# Nanobody variants against an EVE domain-containing protein

The target is an EVE domain-containing protein: MADWIYILNPHRDVLDQEPCDKEKILGLAQEDPEAEFWLSRRNRMVPGDRVWFFFTSPDAAIAAVGEVDEEPRVDPDDPDVSYLVPVTLLADATKALYRAPVGRDELGLGQVRSVQKVKPAALPVLLARAGL

The starting nanobody: EVQLVESGGGLVQPGGSLRLSCAASGFTFSLYLMGWFRQAPGQEREFVALISRNGRRTDYSDSAKGRFTISRDNAKNTVYLQMNSLKPEDTGVYFCAAIFLTISDPEKAPESYWGQGTQVTVSS

Structure prediction before any mutation:
């Protein structure tokens, strides 16, 4: 099991045709304790890995977390989408992170890439803040 | 070619039951959230029920809770709506929807699909 940081830019990324900001994800967590969705950017994520969502400025912090629930795959119905990662939102952890996000400095992040592994030193902070 | 074909509608008395089916083809059914929506004449289409990809999670409108049950069979590419205790206000055309919920660039967002609808009439 690995832990990943997944960058969300609410200015560009959408969920259900609306900007994918931390409030949109919180809304999912409040409505559905096991909300499911697909991610369109990948790395070597596998089932059981956790995905920590980092929202870009102004938040510049992790405020949501999910779990990869099935083997990632290419969408056979859309040749322009090269990779799909199925995620189930961890609703209670996401609510906790919304109330107390984990900032860039606490994560030891330098240049932020689209999907990258959580540094080992940052993982205890993330787990404590998420109540995991 | 994507198709969603609803069946099972009809005329039923108040308090009666109907079971709707929606057969899907032309896309990978197991990747989609499936839902039921309805539309009465002169009104906007309204949400009725939604079911997650693996069928473990369901959501219902306030008017459907306790009376309707959504289910799916991924081996048969079919979603169902069991409607019990039907009322005249449930009358309308019921549409099956396949919803691909993804976080993506808006230009790359996959399409959602809709069926043609099946008529449900609850009348004495």
């Amino acid at each position: 099991m690995a832990d990943w940081i997944y960058i969300l830019n609410p200015h560009r990324d959408v969920l259900d045709q609306e900007p994918c900001d931390k409030e949109k994800i919180l809304g999912l967590a409040q409505e559905d304790p096991e909300a499911e969705f697909w991610l369109s950017r990948r790395n070597r994520m596998v089932p059981g890995d956790r995905v920590w969502f980092f929202f870009t400025s102004p938040d510049a912090a992790i405020a949501a977390v999910g779990e990869v629930d099935e083997e990632p795959r290419v969408d056979p119905d859309d040749p322009d989408v090269s990779y799909l990662v199925p995620v189930t939102l961890l609703a209670d952890a996401t609510k906790a992170l919304y109330r107390a996000p984990v900032g860039r400095d606490e994560l030891g992040l330098g240049q932020v890439r689209s999907v990258q592994k959580v540094k080992p030193a940052a993982l205890p902070v993330l787990l404590a803040r998420a109540g995991l | 070619e994507v198709q969603l074909v609803e069946s099972g509608g009809g005329l039923v008395q108040p308090g009666g039951s109907l079971r709707l089916s929606c057969a899907a083809s032309g896309f990978t059914f197991s990747l989609y959230l499936m839902g039921w929506f309805r539309q009465a004449p002169g009104q906007e289409r309204e949400f009725v029920a939604l079911i997650s990809r693996n069928g473990r999670r369901t959501d219902y409108s306030d008017s459907a809770k306790g009376r309707f049950t959504i289910s799916r069979d991924n081996a048969k590419n079919t979603v169902y709506l069991q409607m019990n205790s039907l009322k005249p206000e449930d009358t309308g055309v019921y549409f099956c929807a396949a919803i691909f919920l993804t976080i993506s660039d808006p230009e790359k967002a996959p399409e959602s699909y809709w069926g043609q609808g099946t008529q449900v009439t609850v009348s004495s």

All structures and binding outcomes here are computed by a model rather than measured.

1. What does P110->K do at a binder CDR3 position with no steady target contact? It is predicted to boost binding, and this mutant becomes the reference, the design that subsequent swaps build on and are compared with. K110 forms a salt bridge with target D75, while CDR1 and CDR2 also gain contacts. Either the charge pairing or relief from proline's rigidity could be responsible.

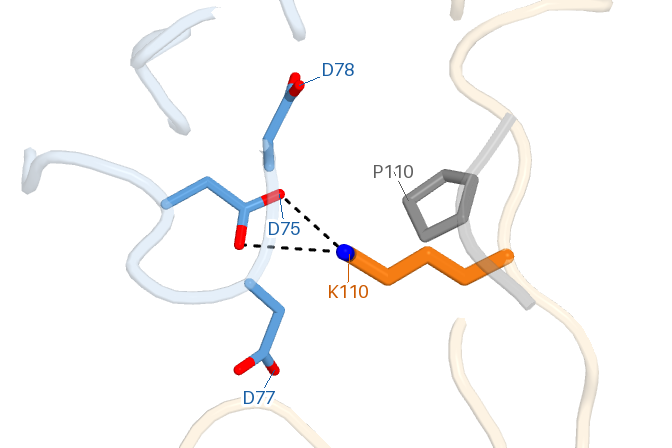
P110->K near target D75, D77 and D78, with the old side chain gray, the new one orange and target residues blue. In every panel, a dashed line is a polar contact in that particular model; some don't hold up in repeat predictions, and the text doesn't count them.

2. What about T102->I + K110->Q, where the threonine rests on target W38 and hydrogen-bonds to its backbone, and the lysine pairs with target D75? Predicted binding is about the same, so the reference stays. I102 still touches W38, Q110 only grazes target L15, D16 and Q17, and binder K108 loses its salt bridges. Those charge pairs may be dispensable, or isoleucine may offset their loss.

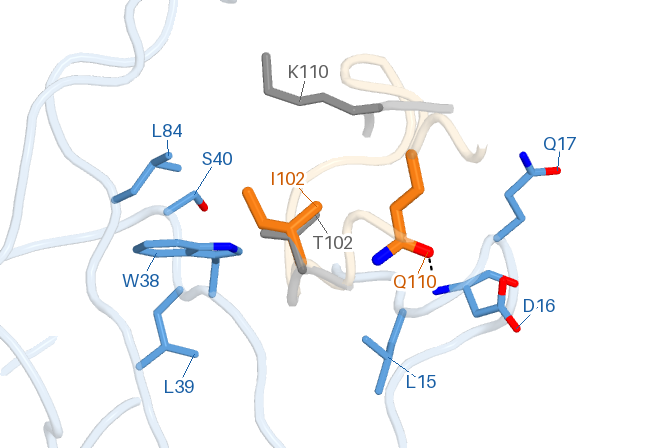
T102->I + K110->Q with target L15, D16, Q17 and W38.

3. How does F100->K + T102->G fare, given that both old residues touch target W38 and the phenylalanine also meets target L84? The pair is predicted to diminish binding sharply, leaving no reliable bound structure. A charge on a hydrophobic patch and a floppier backbone are both plausible causes.

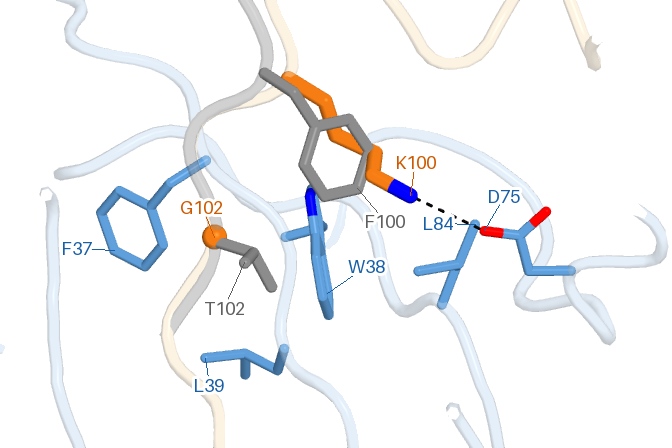
F100->K + T102->G with target F37, W38, L39 and L84.

4. Binder I103 nestles among target L8, L15, C20, F37 and L39, while K110 pairs with target D75, so what follows from I103->D + K110->H? Predicted binding is greatly diminished, and the nanobody cannot be placed with confidence. Burying aspartate in a greasy pocket is the likelier problem, though the histidine may contribute.

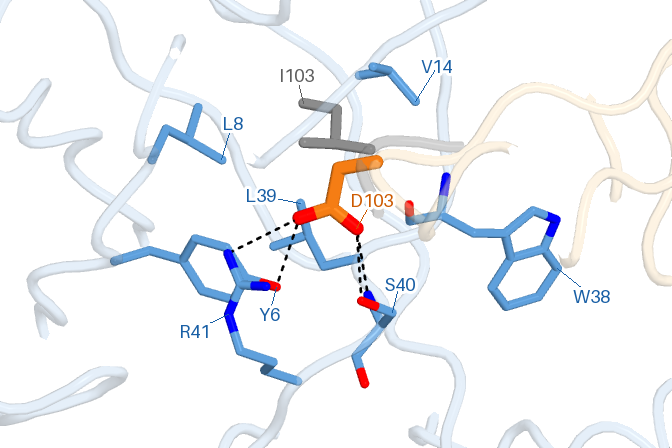
I103->D among target L8, V14, W38 and L39.

5. What happens with R57->Y + L101->Y, where the arginine hydrogen-bonds to target E34's backbone and the leucine touches target L15, L28 and F37? This mutant is predicted to diminish binding. Y57 shifts to target E31, D32 and P33, while Y101 meets target L15, D16 and F37. Binder L31, N54 and K108 lose contacts too, suggesting that one or both rings disturb the wider fit.

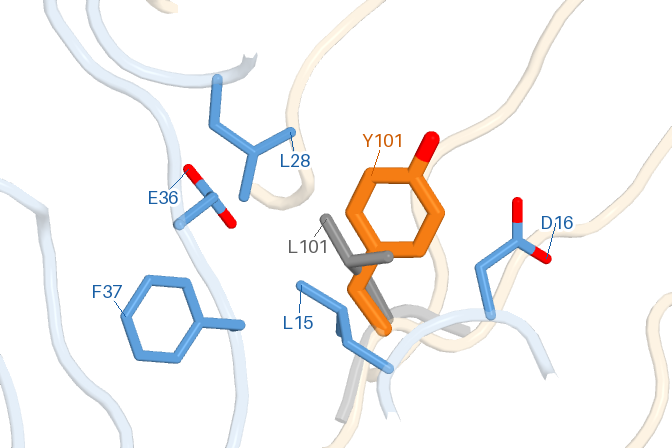
L101->Y beside target L15, D16, L28 and F37.

6. Does L101->I alone matter, where the leucine lies against target L15, L28 and F37? Binding is predicted to hold steady, and the reference keeps leucine. I101 touches only F37 of that group but retains the backbone hydrogen bond to target W38, which may matter more than the side chain's reach.

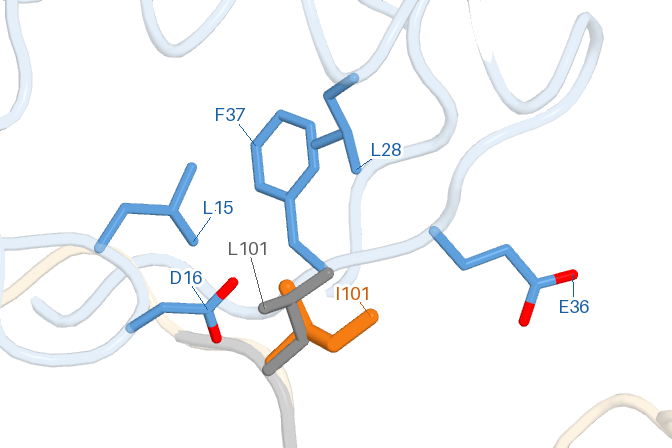
L101->I beside target L15, L28 and F37.

7. What comes of L31->F + T102->L, replacing a CDR1 leucine on target W38, R73 and L84 and the threonine bonded to W38's backbone? Together they are predicted to boost binding, and both enter the reference. F31 adds target P76, while L102 trades the hydrogen bond for packing along target W38, L39 and S40. Broader nonpolar contact probably outweighs the polar bonds lost, including those from binder T28 to target D77, but neither swap can take sole credit.

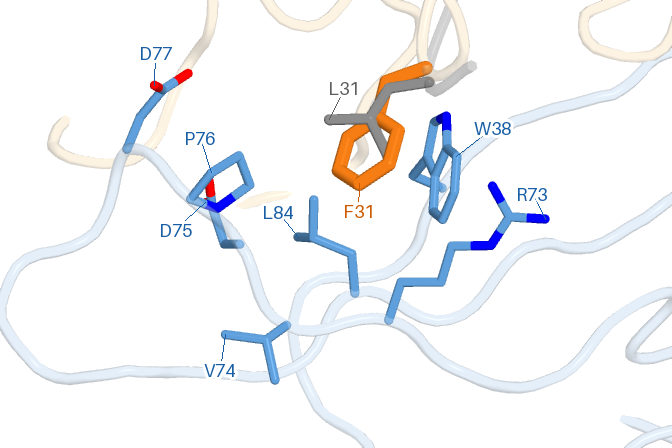
L31->F with target W38, R73, P76 and L84.

8. Binder S104 makes only a backbone hydrogen bond to target V14, so what does S104->I change? It is predicted to diminish binding. I104 keeps that bond and adds packing against target S40 and V81, so the contacts do not explain the decline.

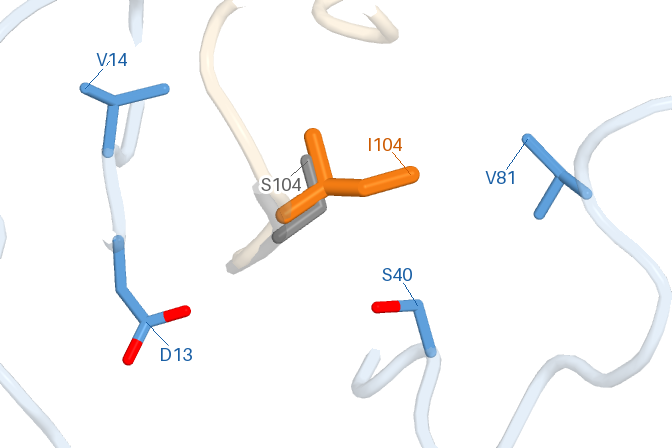
S104->I near target V14, S40 and V81.

9. What if F31->Y adds a hydroxyl to the ring lying on target W38, R73, P76 and L84? Predicted binding barely moves, and phenylalanine stays. Y31 keeps the same partners, suggesting that the ring does the work.

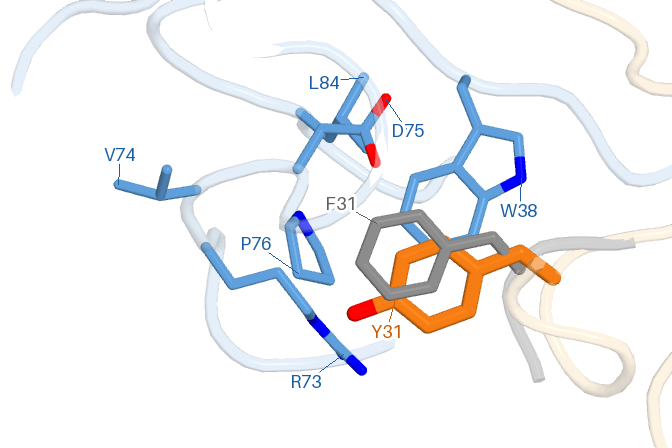
F31->Y with target W38, R73, P76 and L84.

10. How about S104->G + K108->G, where the serine's backbone bonds to target V14 and the lysine pairs with target D78? The prediction is diminished binding. The V14 bond survives, but G108 merely brushes target V81, and binder L102 and I103 lose some packing. The missing charge or a looser CDR3 could account for it.

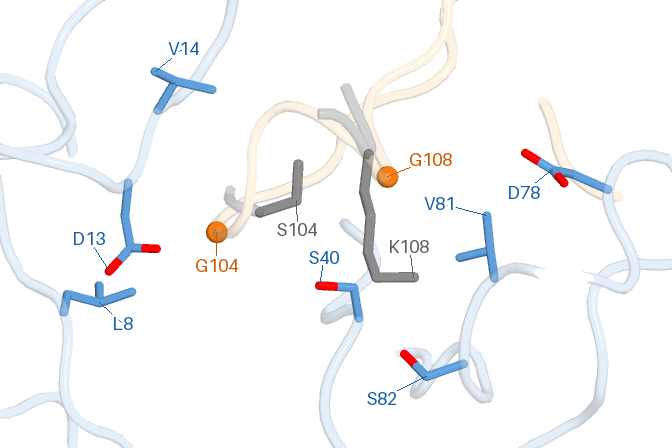
S104->G + K108->G with target V14, S40, D78 and V81.

11. What does I103->N do to a residue surrounded by target L15, C20, F37 and L39, with backbone bonds to target W38 and S40? It is predicted to diminish binding severely, and no convincing complex emerges. Asparagine is similar in size and uncharged, so this pocket appears to reject polar groups even without a charge.

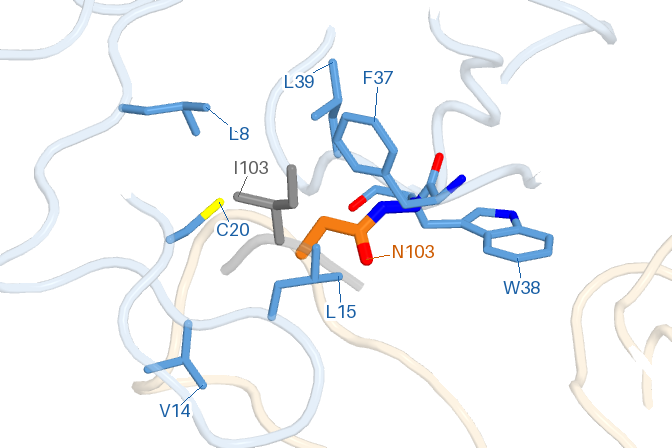
I103->N among target L15, C20, F37 and L39.

12. In CDR2, the arginine at 53 touches target W38 and forms salt bridges with target E36 and D69, so how does R53->W turn out? The swap is predicted to boost binding and joins the reference. W53 hydrogen-bonds to E36 and lies against target W38, E70 and P86, while binder S30 gains hydrogen bonds to target R73. The indole probably suits this spot because it combines a broad packing surface with a hydrogen bond donor.

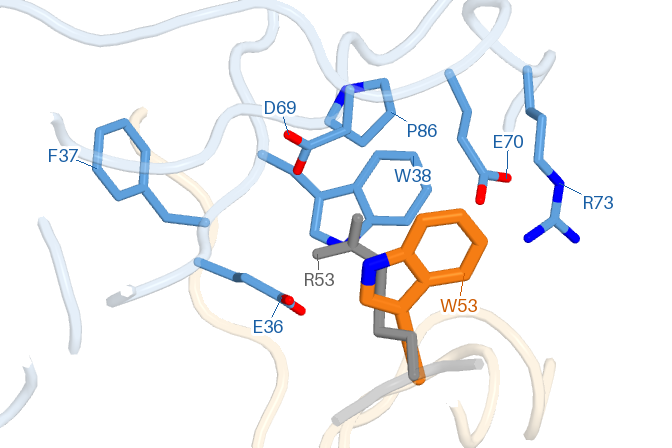
R53->W with target E36, W38, D69, E70 and P86.

13. What is the effect of S30->D + S104->R, on serines that hydrogen-bond to target R73 and V14 respectively? The two are predicted to diminish binding. D30 forms a salt bridge with R73, and R104 with target D78, but binder I103 loses a backbone bond to target S40. As with isoleucine, bulk at 104 may strain the loop, though D30 could share the blame.

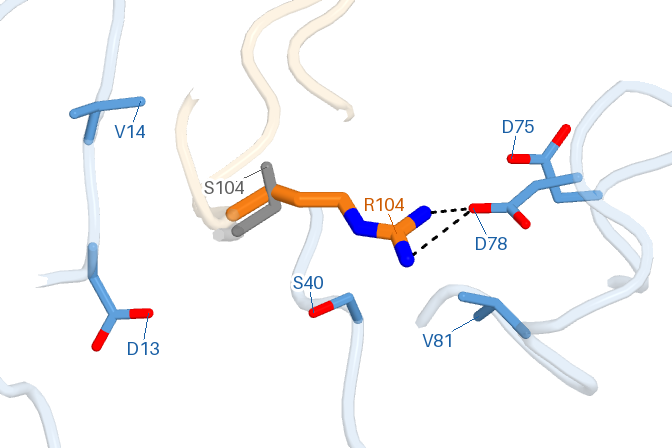
S104->R near target V14, S40 and D78.

14. Where does F31->V + S112->Y lead, when the ring spans target W38, R73, D75, P76 and L84 and the serine hardly reaches target D16? Modelled binding is diminished. Y112 packs against D16 and hydrogen-bonds to it, but V31 holds only W38 and R73. The added contact probably cannot repay the loss of the ring.

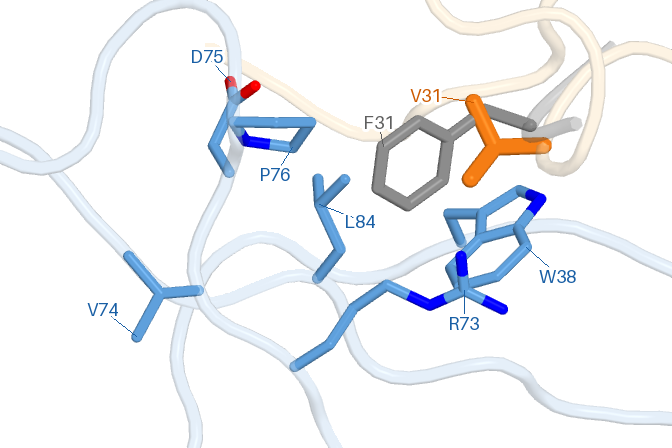
F31->V with target W38, R73, D75, P76 and L84.

15. What does S104->G do by itself, at the serine whose backbone pairs with target V14? It leaves predicted binding essentially unchanged, and serine is kept. The V14 bond persists, so the side chain seems unnecessary. This points to K108->G, or the two glycines together, as the trouble in mutant 10, although the reference has since changed.

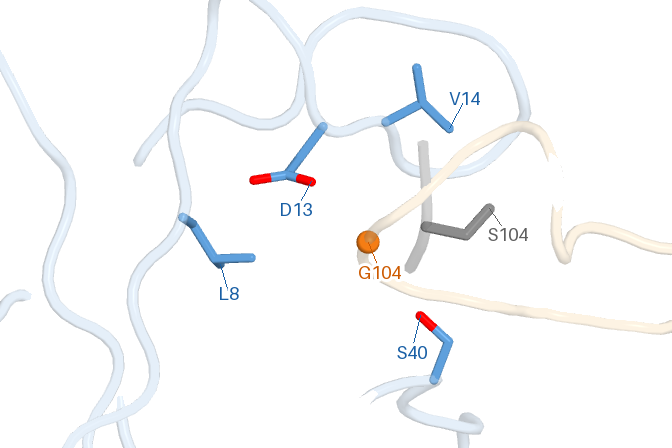
S104->G near target L8, D13, V14 and S40.

16. And F31->D, in place of the ring that covers target W38, R73, D75, P76 and L84? This swap is predicted to diminish binding drastically, with no dependable placement on the target. Aspartate presumably gives up the packing and brings a negative charge close to an acidic loop.

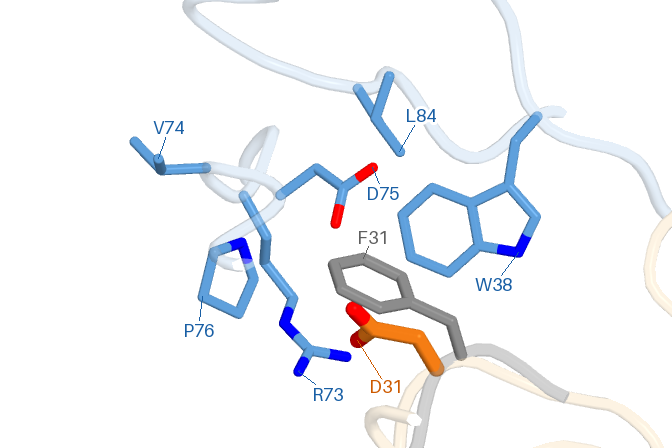
F31->D laid onto the reference's pose, with target W38, R73, D75 and P76.

17. What changes with N54->H, at an asparagine hydrogen-bonded to target E70? Predicted binding stays level, so the reference stands. H54 bonds to target E36 instead, while binder W53 loses its own bond to E36, which looks like an even exchange.

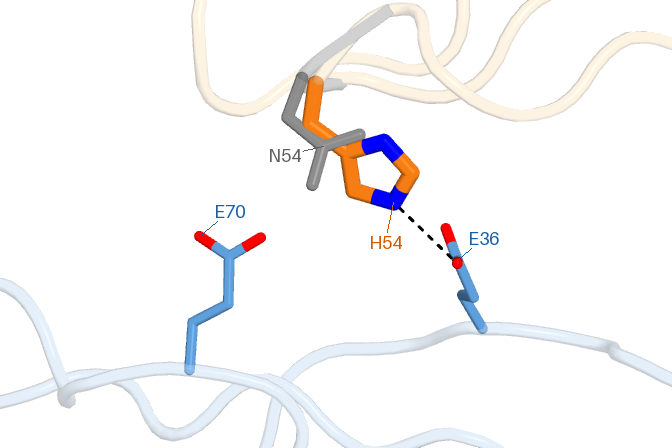
N54->H beside target E36 and E70.

The best design carries L31->F + R53->W + T102->L + P110->K, which together are predicted to boost binding greatly over the start, with a confidently modelled interface.

Its sequence: EVQLVESGGGLVQPGGSLRLSCAASGFTFSFYLMGWFRQAPGQEREFVALISWNGRRTDYSDSAKGRFTISRDNAKNTVYLQMNSLKPEDTGVYFCAAIFLLISDPEKAKESYWGQGTQVTVSS

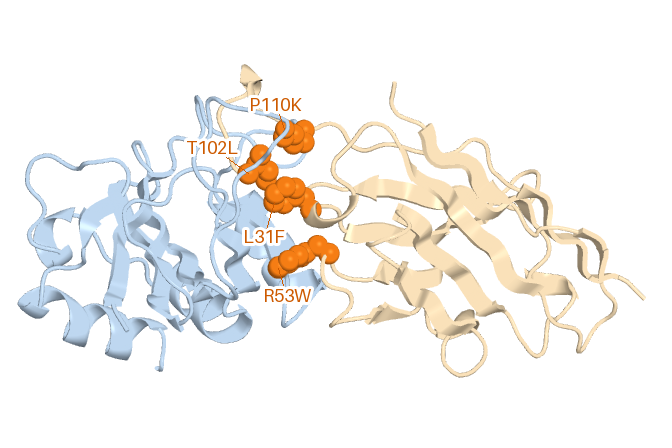
The final complex, with the target pale blue, the binder pale orange and the side chains that differ from the start as orange spheres.

The predictions favor a binder that surrounds target W38 with large, mostly nonpolar side chains: an aromatic ring at 31, tryptophan at 53, and probably phenylalanine at 100 and leucine at 102, two positions changed only alongside others. The backbones of binder 101, 103 and 104 hydrogen-bond to target W38, S40 and V14. Leucine or isoleucine serves at 101, position 103 needs a hydrophobic side chain such as isoleucine, and 104 does best when small.

Around this core, binder R56, R57, K108 and K110 meet the target's acidic loops. Lysine is favored over proline at 110, though its salt bridge may not be essential. The predictions argue against polar residues at 103, a small or acidic residue at 31, bulk at 104 and, less certainly, a charge at 100 or multiple glycines in CDR3. Extra contacts at the rim are no guarantee of better predicted binding, so the core's packing and backbone bonds come first.